# Minibinder design against a RelE/ParE family toxin

The target is a type II toxin-antitoxin system RelE/ParE family toxin from Bacteroidia.

Target sequence: MRYKVKWTLSAQNDFDLITDYLLENWSDSVLQKFIEITEASIQQIIRFPTLFPIIYKKERVRKCVLTKQNTLYYKIKDSEIQILRIFDTRLNPSKLQF

Starting binder: MSKKKVVKSFRKIKKSIRKALLQSDSFEEAEKLAEKTIKESGDPDLYEFFKSPRGKRLFGLPLNFFFRNGEFESEEDLQ

All structures and binding outcomes here are computed predictions, and none has been measured experimentally.

## The binder's tail and charged contacts

Round 1 applies p.Glu75Leu to the starting binder, and the variant is predicted to bind worse. Glu75, in the binder's tail, only grazes target Leu9. Leucine might seem a natural partner there, but the variant has no reliable placement on the target, leaving the cause unclear.

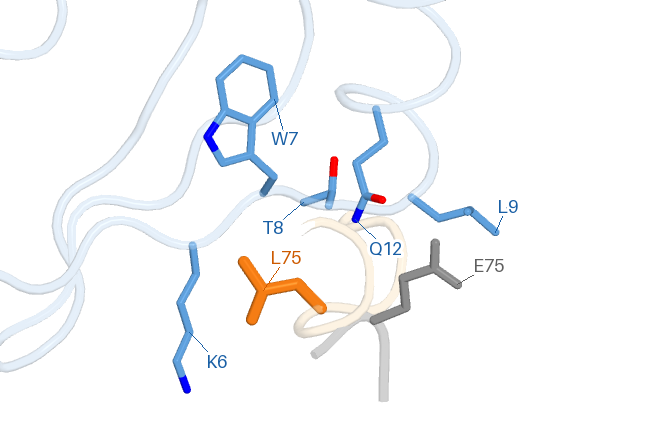
The p.Glu75Leu variant is overlaid on the earlier pose near target Trp7 and Leu9, with the old side chain gray, the new orange and target residues blue. In every panel, a dashed line is a polar contact in that particular model; only those that persist from model to model count as bonds in the text.

Round 2, p.Arg18Asn/p.Arg68Tyr, is less likely to bind, by the model. Binder Arg18 (helix 1) forms a salt bridge with target Asp16, and Arg68 (helix 4) with target Glu39. Neutral replacements cannot keep these charge pairs, which may explain the uncertain pose, though the swaps cannot be judged separately.

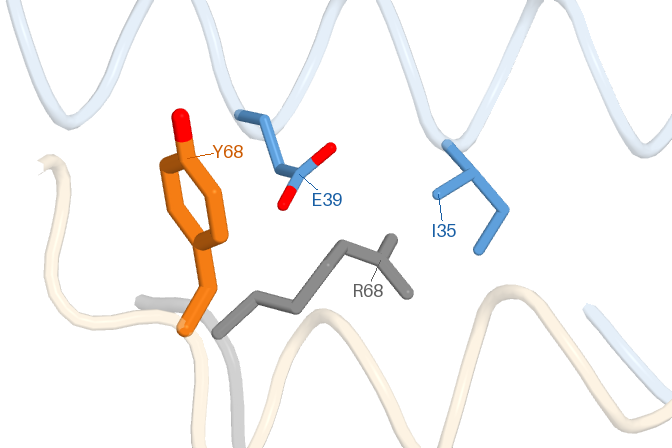
The p.Arg68Tyr swap is overlaid on the earlier pose beside target Ile35 and Glu39.

In round 3, p.Lys14Thr is predicted to bind far better and becomes the parent sequence. In helix 1, lysine pairs with target Asp16 and Asp20, whereas threonine merely brushes Asp16. Binder Lys3 leaves target Leu23, Trp26 and Asp28 for Glu24, and binder Val6 now rests on Leu23. The shorter side chain may let the helix settle more favorably, outweighing the lost salt bridges.

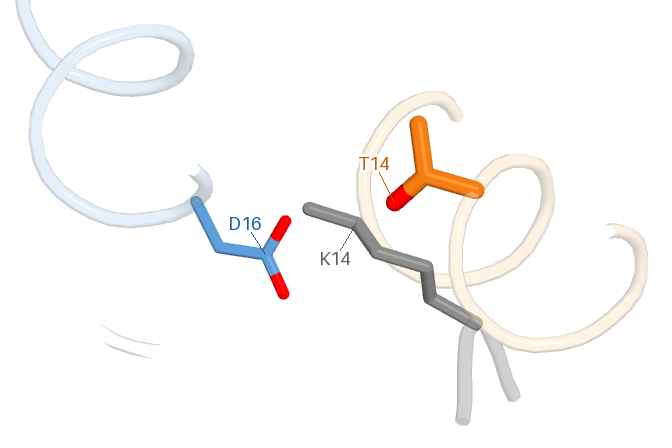
The p.Lys14Thr swap appears beside target Asp16, with the old binder overlaid on the new pose.

Round 4 tries p.Thr37Ser, and predicted binding is far worse. Neither residue at this helix 2 position keeps contact with the target. Elsewhere, binder Asn69 stops packing on target Glu39 and binder Leu58 meets Asp28. These changes hardly explain the drop, which could involve the binder's own fold.

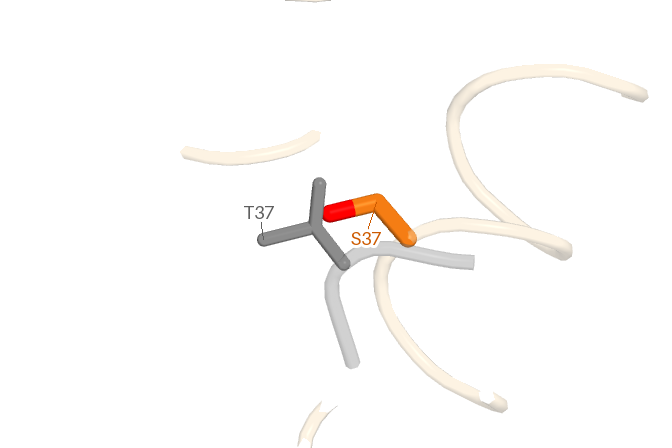
The p.Thr37Ser swap is shown with no target residue close enough to draw.

With p.Arg68Lys in round 5, predicted binding is essentially unchanged, and the parent sequence stays. Lysine only skims target Glu39 and Gln43, losing arginine's salt bridge, and binder Asn69 loses its hydrogen bond to Glu39. That bridge seems dispensable, at least while the positive charge remains.

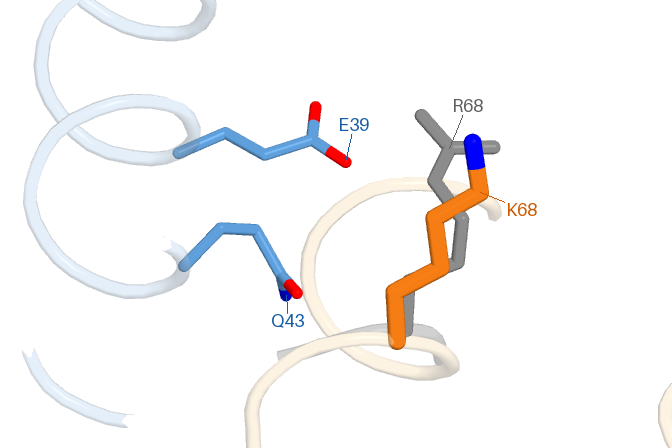
The p.Arg68Lys swap is shown near target Glu39 and Gln43.

## Helix 1 and the end of helix 4

Round 6 combines p.Phe10Val/p.Arg18Tyr, which the model finds much less likely to bind. In the parent sequence, Phe10 lies against target Leu23 and Leu31, while Arg18 hydrogen-bonds to target Gln12 and pairs with Asp16. The variant has no dependable pose, and either the smaller hydrophobic side chain or the missing charge could be responsible.

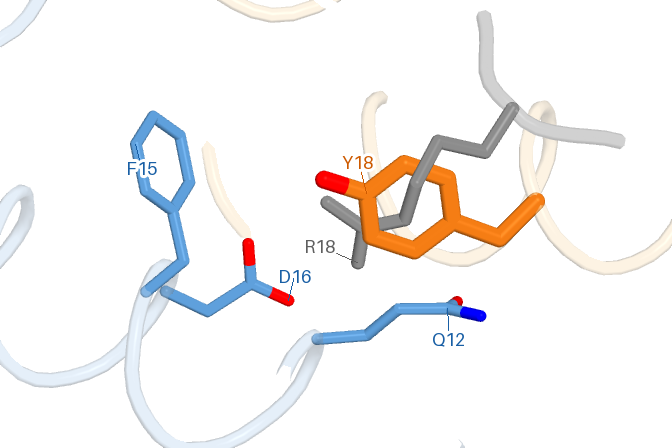
The p.Arg18Tyr swap is shown near target Gln12, Phe15 and Asp16.

Round 7, p.Leu22Arg/p.Asn69Thr, is predicted to bind better, and both swaps join the parent sequence. Binder Leu22 has no lasting target contact, while arginine just reaches Gln12. At the end of helix 4, threonine gives up asparagine's hydrogen bonds to target Glu39 and Gln43 but keeps the backbone bond to Trp7 and the packing on Glu39 and Ile42. Binder Arg68 gains packing on Glu39 and a backbone bond to Gln43, and binder Glu73 settles against target Lys6. A snugger local fit is plausible, but neither swap can be credited alone.

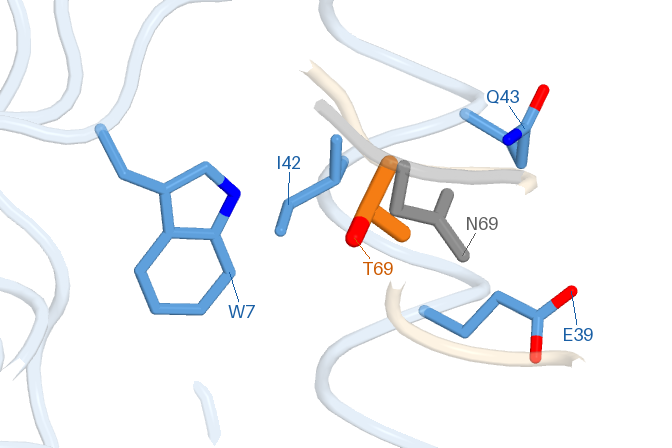
The p.Asn69Thr swap is shown among target Trp7, Glu39, Ile42 and Gln43.

The round 8 pair, p.Lys3Asn/p.Arg18Ser, is predicted to bind far worse. Binder Lys3 packs on target Glu24 and bonds to its backbone, and Arg18 holds Gln12 and Asp16. Shortening and neutralizing both may loosen helix 1 at widely separated points, and no convincing pose emerges.

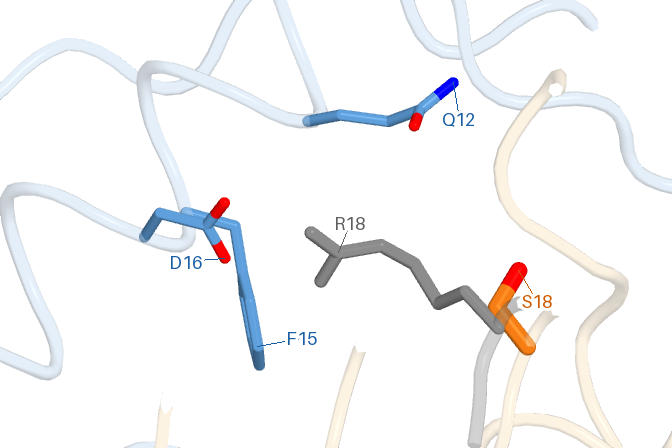
The p.Arg18Ser swap is shown near target Gln12, Phe15 and Asp16.

Round 9's p.Arg11Lys is about as likely to bind, by the model, and is not kept. In helix 1, arginine bridges target Asp16 and Asp20, while lysine retains only Asp20. A positive charge reaching Asp20 appears sufficient here.

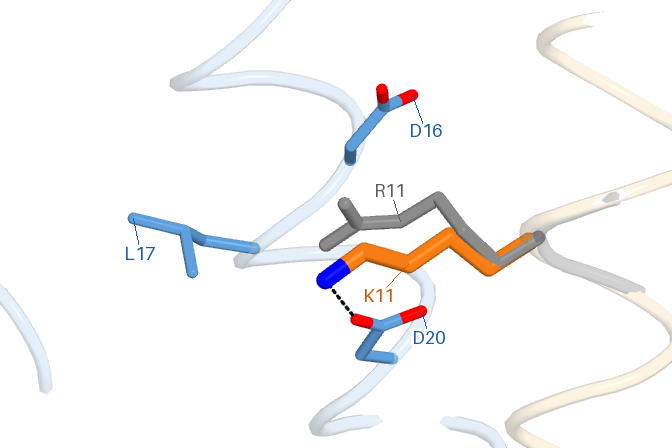
The p.Arg11Lys swap is shown beside target Asp16, Leu17 and Asp20.

## Around target Trp7 and Ile35

In round 10, p.Phe72Asn makes predicted binding far worse. The phenylalanine, in the loop after helix 4, packs on target Trp7 and Gln12, whereas asparagine scarcely reaches Lys6. The pose shifts, and binder Arg18 loses its bond to Gln12 and Leu61 its contact with Ile35. The ring probably anchors the loop in a way a small polar group cannot.

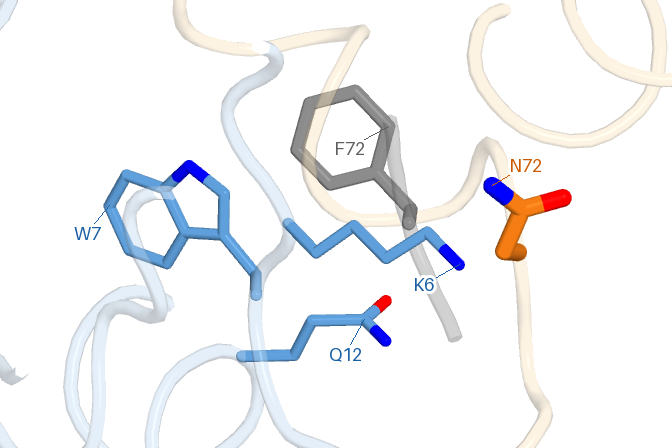
The p.Phe72Asn swap is shown near target Lys6, Trp7 and Gln12.

Round 11 introduces p.Leu58Ile, which is much less likely to bind, by the model. This helix 4 leucine lightly touches target Leu23, Asp28 and Leu31. Isoleucine packs on Asp28 alone, and binder Leu61 leaves Ile35. Branching close to the backbone may disturb the helix's fit, despite a new salt bridge from binder Arg57 to Asp28.

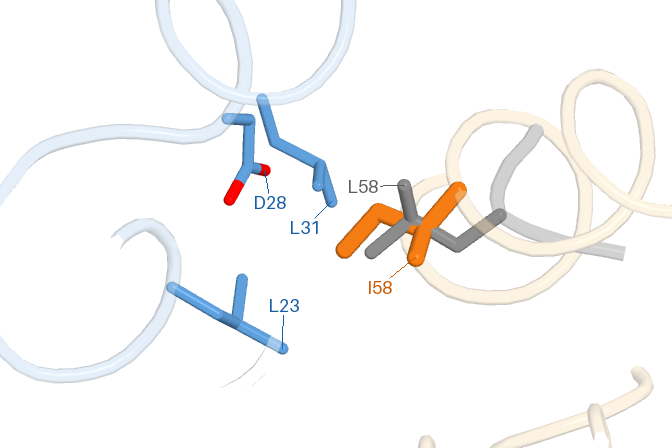
The p.Leu58Ile swap is shown beside target Leu23, Asp28 and Leu31.

For round 12, p.Arg11Gln/p.Leu61Arg, the prediction is far worse binding. Gln11 loses the salt bridges to target Asp16 and Asp20, barely reaching the latter. In helix 4, Arg61 trades leucine's packing on target Gln32 and Ile35 for a salt bridge with Glu39. The new charge pair apparently cannot repay these losses, though each swap's share is unknown.

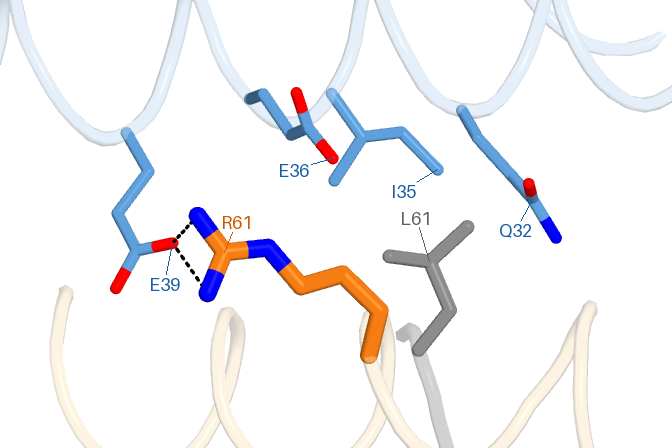
The p.Leu61Arg swap is shown near target Gln32, Ile35, Glu36 and Glu39.

Round 13 brings p.Arg18Glu/p.Glu71Thr, predicted to bind far worse. In the parent sequence, loop residue Glu71 pairs with target Lys4 and forms backbone hydrogen bonds with the strand at Val5 and Trp7. Threonine lacks that charge, and Glu18 would put an acid near target Asp16, where arginine made a salt bridge. Either could explain the absence of a trustworthy pose.

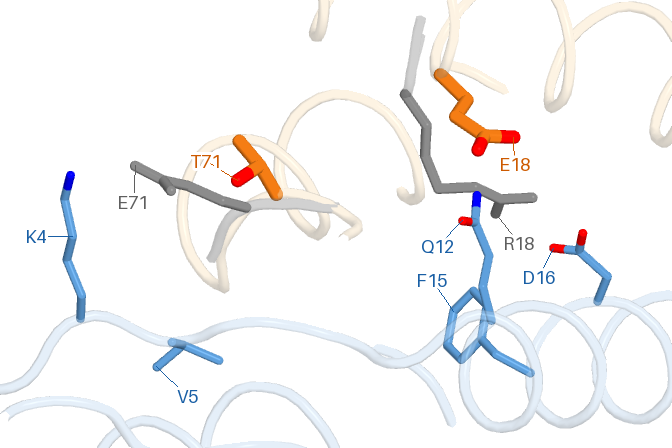
The p.Arg18Glu/p.Glu71Thr swaps are shown with target Lys4, Val5, Gln12, Phe15 and Asp16.

With p.Phe66Leu in round 14, the binder is far less likely to bind, by the model. This helix 4 phenylalanine packs on target Phe15, and leucine additionally touches Trp7, Thr38 and Glu39. However, binder Phe65 loses Trp7, and Leu61 loses Gln32 and Ile35. The aromatic ring may keep its neighbors in register, which wider contact does not replace.

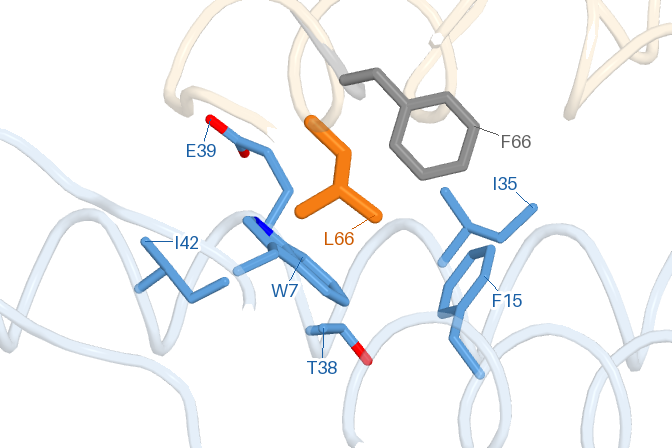
The p.Phe66Leu swap is shown among target Trp7, Phe15, Ile35 and Glu39.

## Side chains along helices 1 and 4

Round 15 tests p.Phe10Val alone, and it is predicted to bind far worse. Phenylalanine spans target Thr19, Leu23 and Leu31, but valine reaches only Leu23, presumably leaving the hydrophobic patch underfilled. This swap could therefore account for much of the round 6 result.

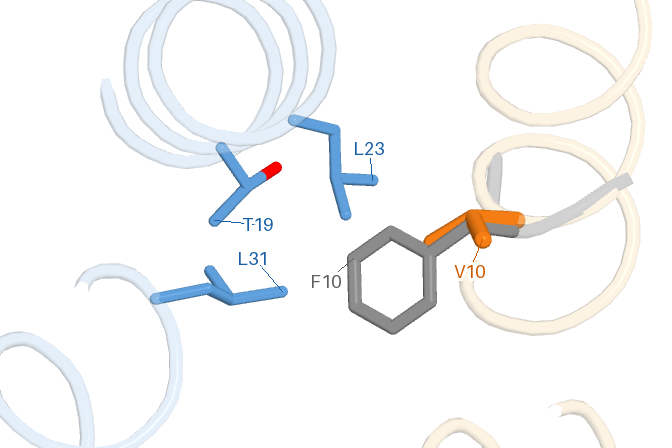
The p.Phe10Val swap is shown against target Thr19, Leu23 and Leu31.

Round 16, p.Thr69Trp, is less likely to bind, by the model. Tryptophan keeps threonine's contacts, adds a hydrogen bond to target Glu39 and extends to Gln43 and Ile46. Yet the contacts that binder Arg68 and Glu73 gained in round 7 disappear, suggesting that the bulky ring displaces nearby residues.

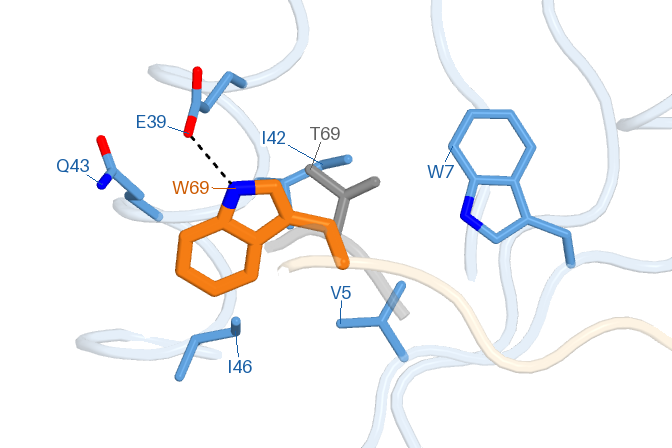
The p.Thr69Trp swap is shown near target Trp7, Glu39, Ile42, Gln43 and Ile46.

In round 17, p.Leu58Arg/p.Thr69Met gives far worse predicted binding. Arginine would bring a charge near target Leu23 and Leu31, and methionine a longer chain where threonine fits against Glu39 and Ile42. With the pose unresolved, neither explanation can be singled out.

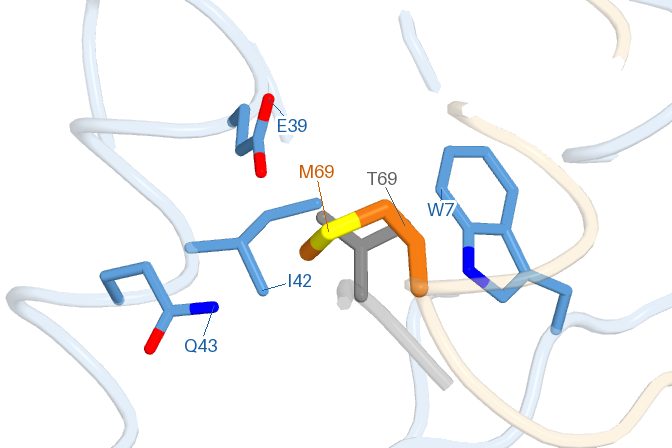
The p.Thr69Met swap is shown near target Trp7, Glu39, Ile42 and Gln43.

Round 18's p.Arg18Phe is predicted to bind far worse. Phenylalanine only grazes target Gln12, losing arginine's hydrogen bond there and its salt bridge with Asp16. Binder Arg11 also lets go of Asp16. This isolated swap suggests that Arg18's polar contacts matter, consistent with every paired swap that removes them.

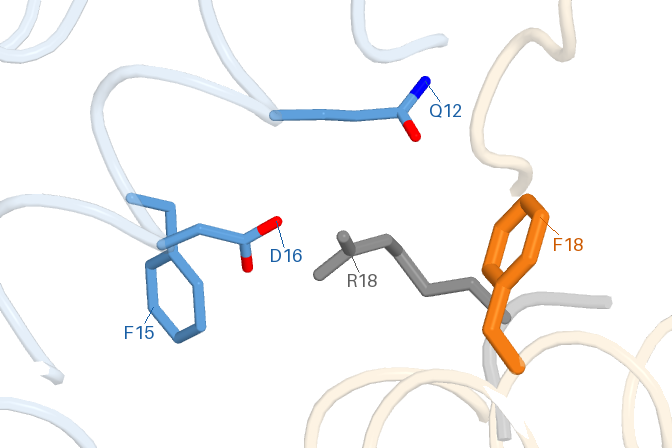
The p.Arg18Phe swap is shown near target Gln12, Phe15 and Asp16.

## The interface as a whole

The best design is the round 7 parent sequence, carrying p.Lys14Thr/p.Leu22Arg/p.Asn69Thr. It is predicted to bind far better than the starting binder, with a confidently modelled interface.

Final binder: MSKKKVVKSFRKITKSIRKALRQSDSFEEAEKLAEKTIKESGDPDLYEFFKSPRGKRLFGLPLNFFFRTGEFESEEDLQ

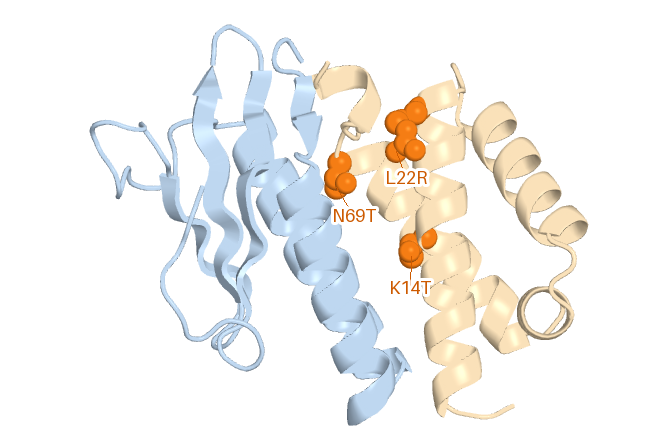
The final complex shows the target in pale blue, the binder in pale orange and the changed side chains as orange spheres.

The predictions favor aromatic side chains on the target's hydrophobic surfaces: binder Phe10 on Leu23 and Leu31, Phe66 on Phe15, and Phe72 on Trp7. Binder Phe65 and Leu61 also cover target Ile35, although neither is tested alone, and position 58 prefers leucine to isoleucine.

Around target Asp16 and Asp20, the model favors selective positive charge: arginine at binder position 18, arginine or lysine at 11, but threonine over lysine at 14. Facing target Glu39, position 68 accepts arginine or lysine, and compact Thr69 fares better than tryptophan. Binder Glu71 and Glu73 make backbone hydrogen bonds along the target strand around Trp7.

The predictions argue against shrinking the aromatic anchors, replacing Arg18, or adding contacts at the expense of neighboring ones. They also caution against treating Thr37 and Glu75 as free to change simply because they make little or no contact with the target.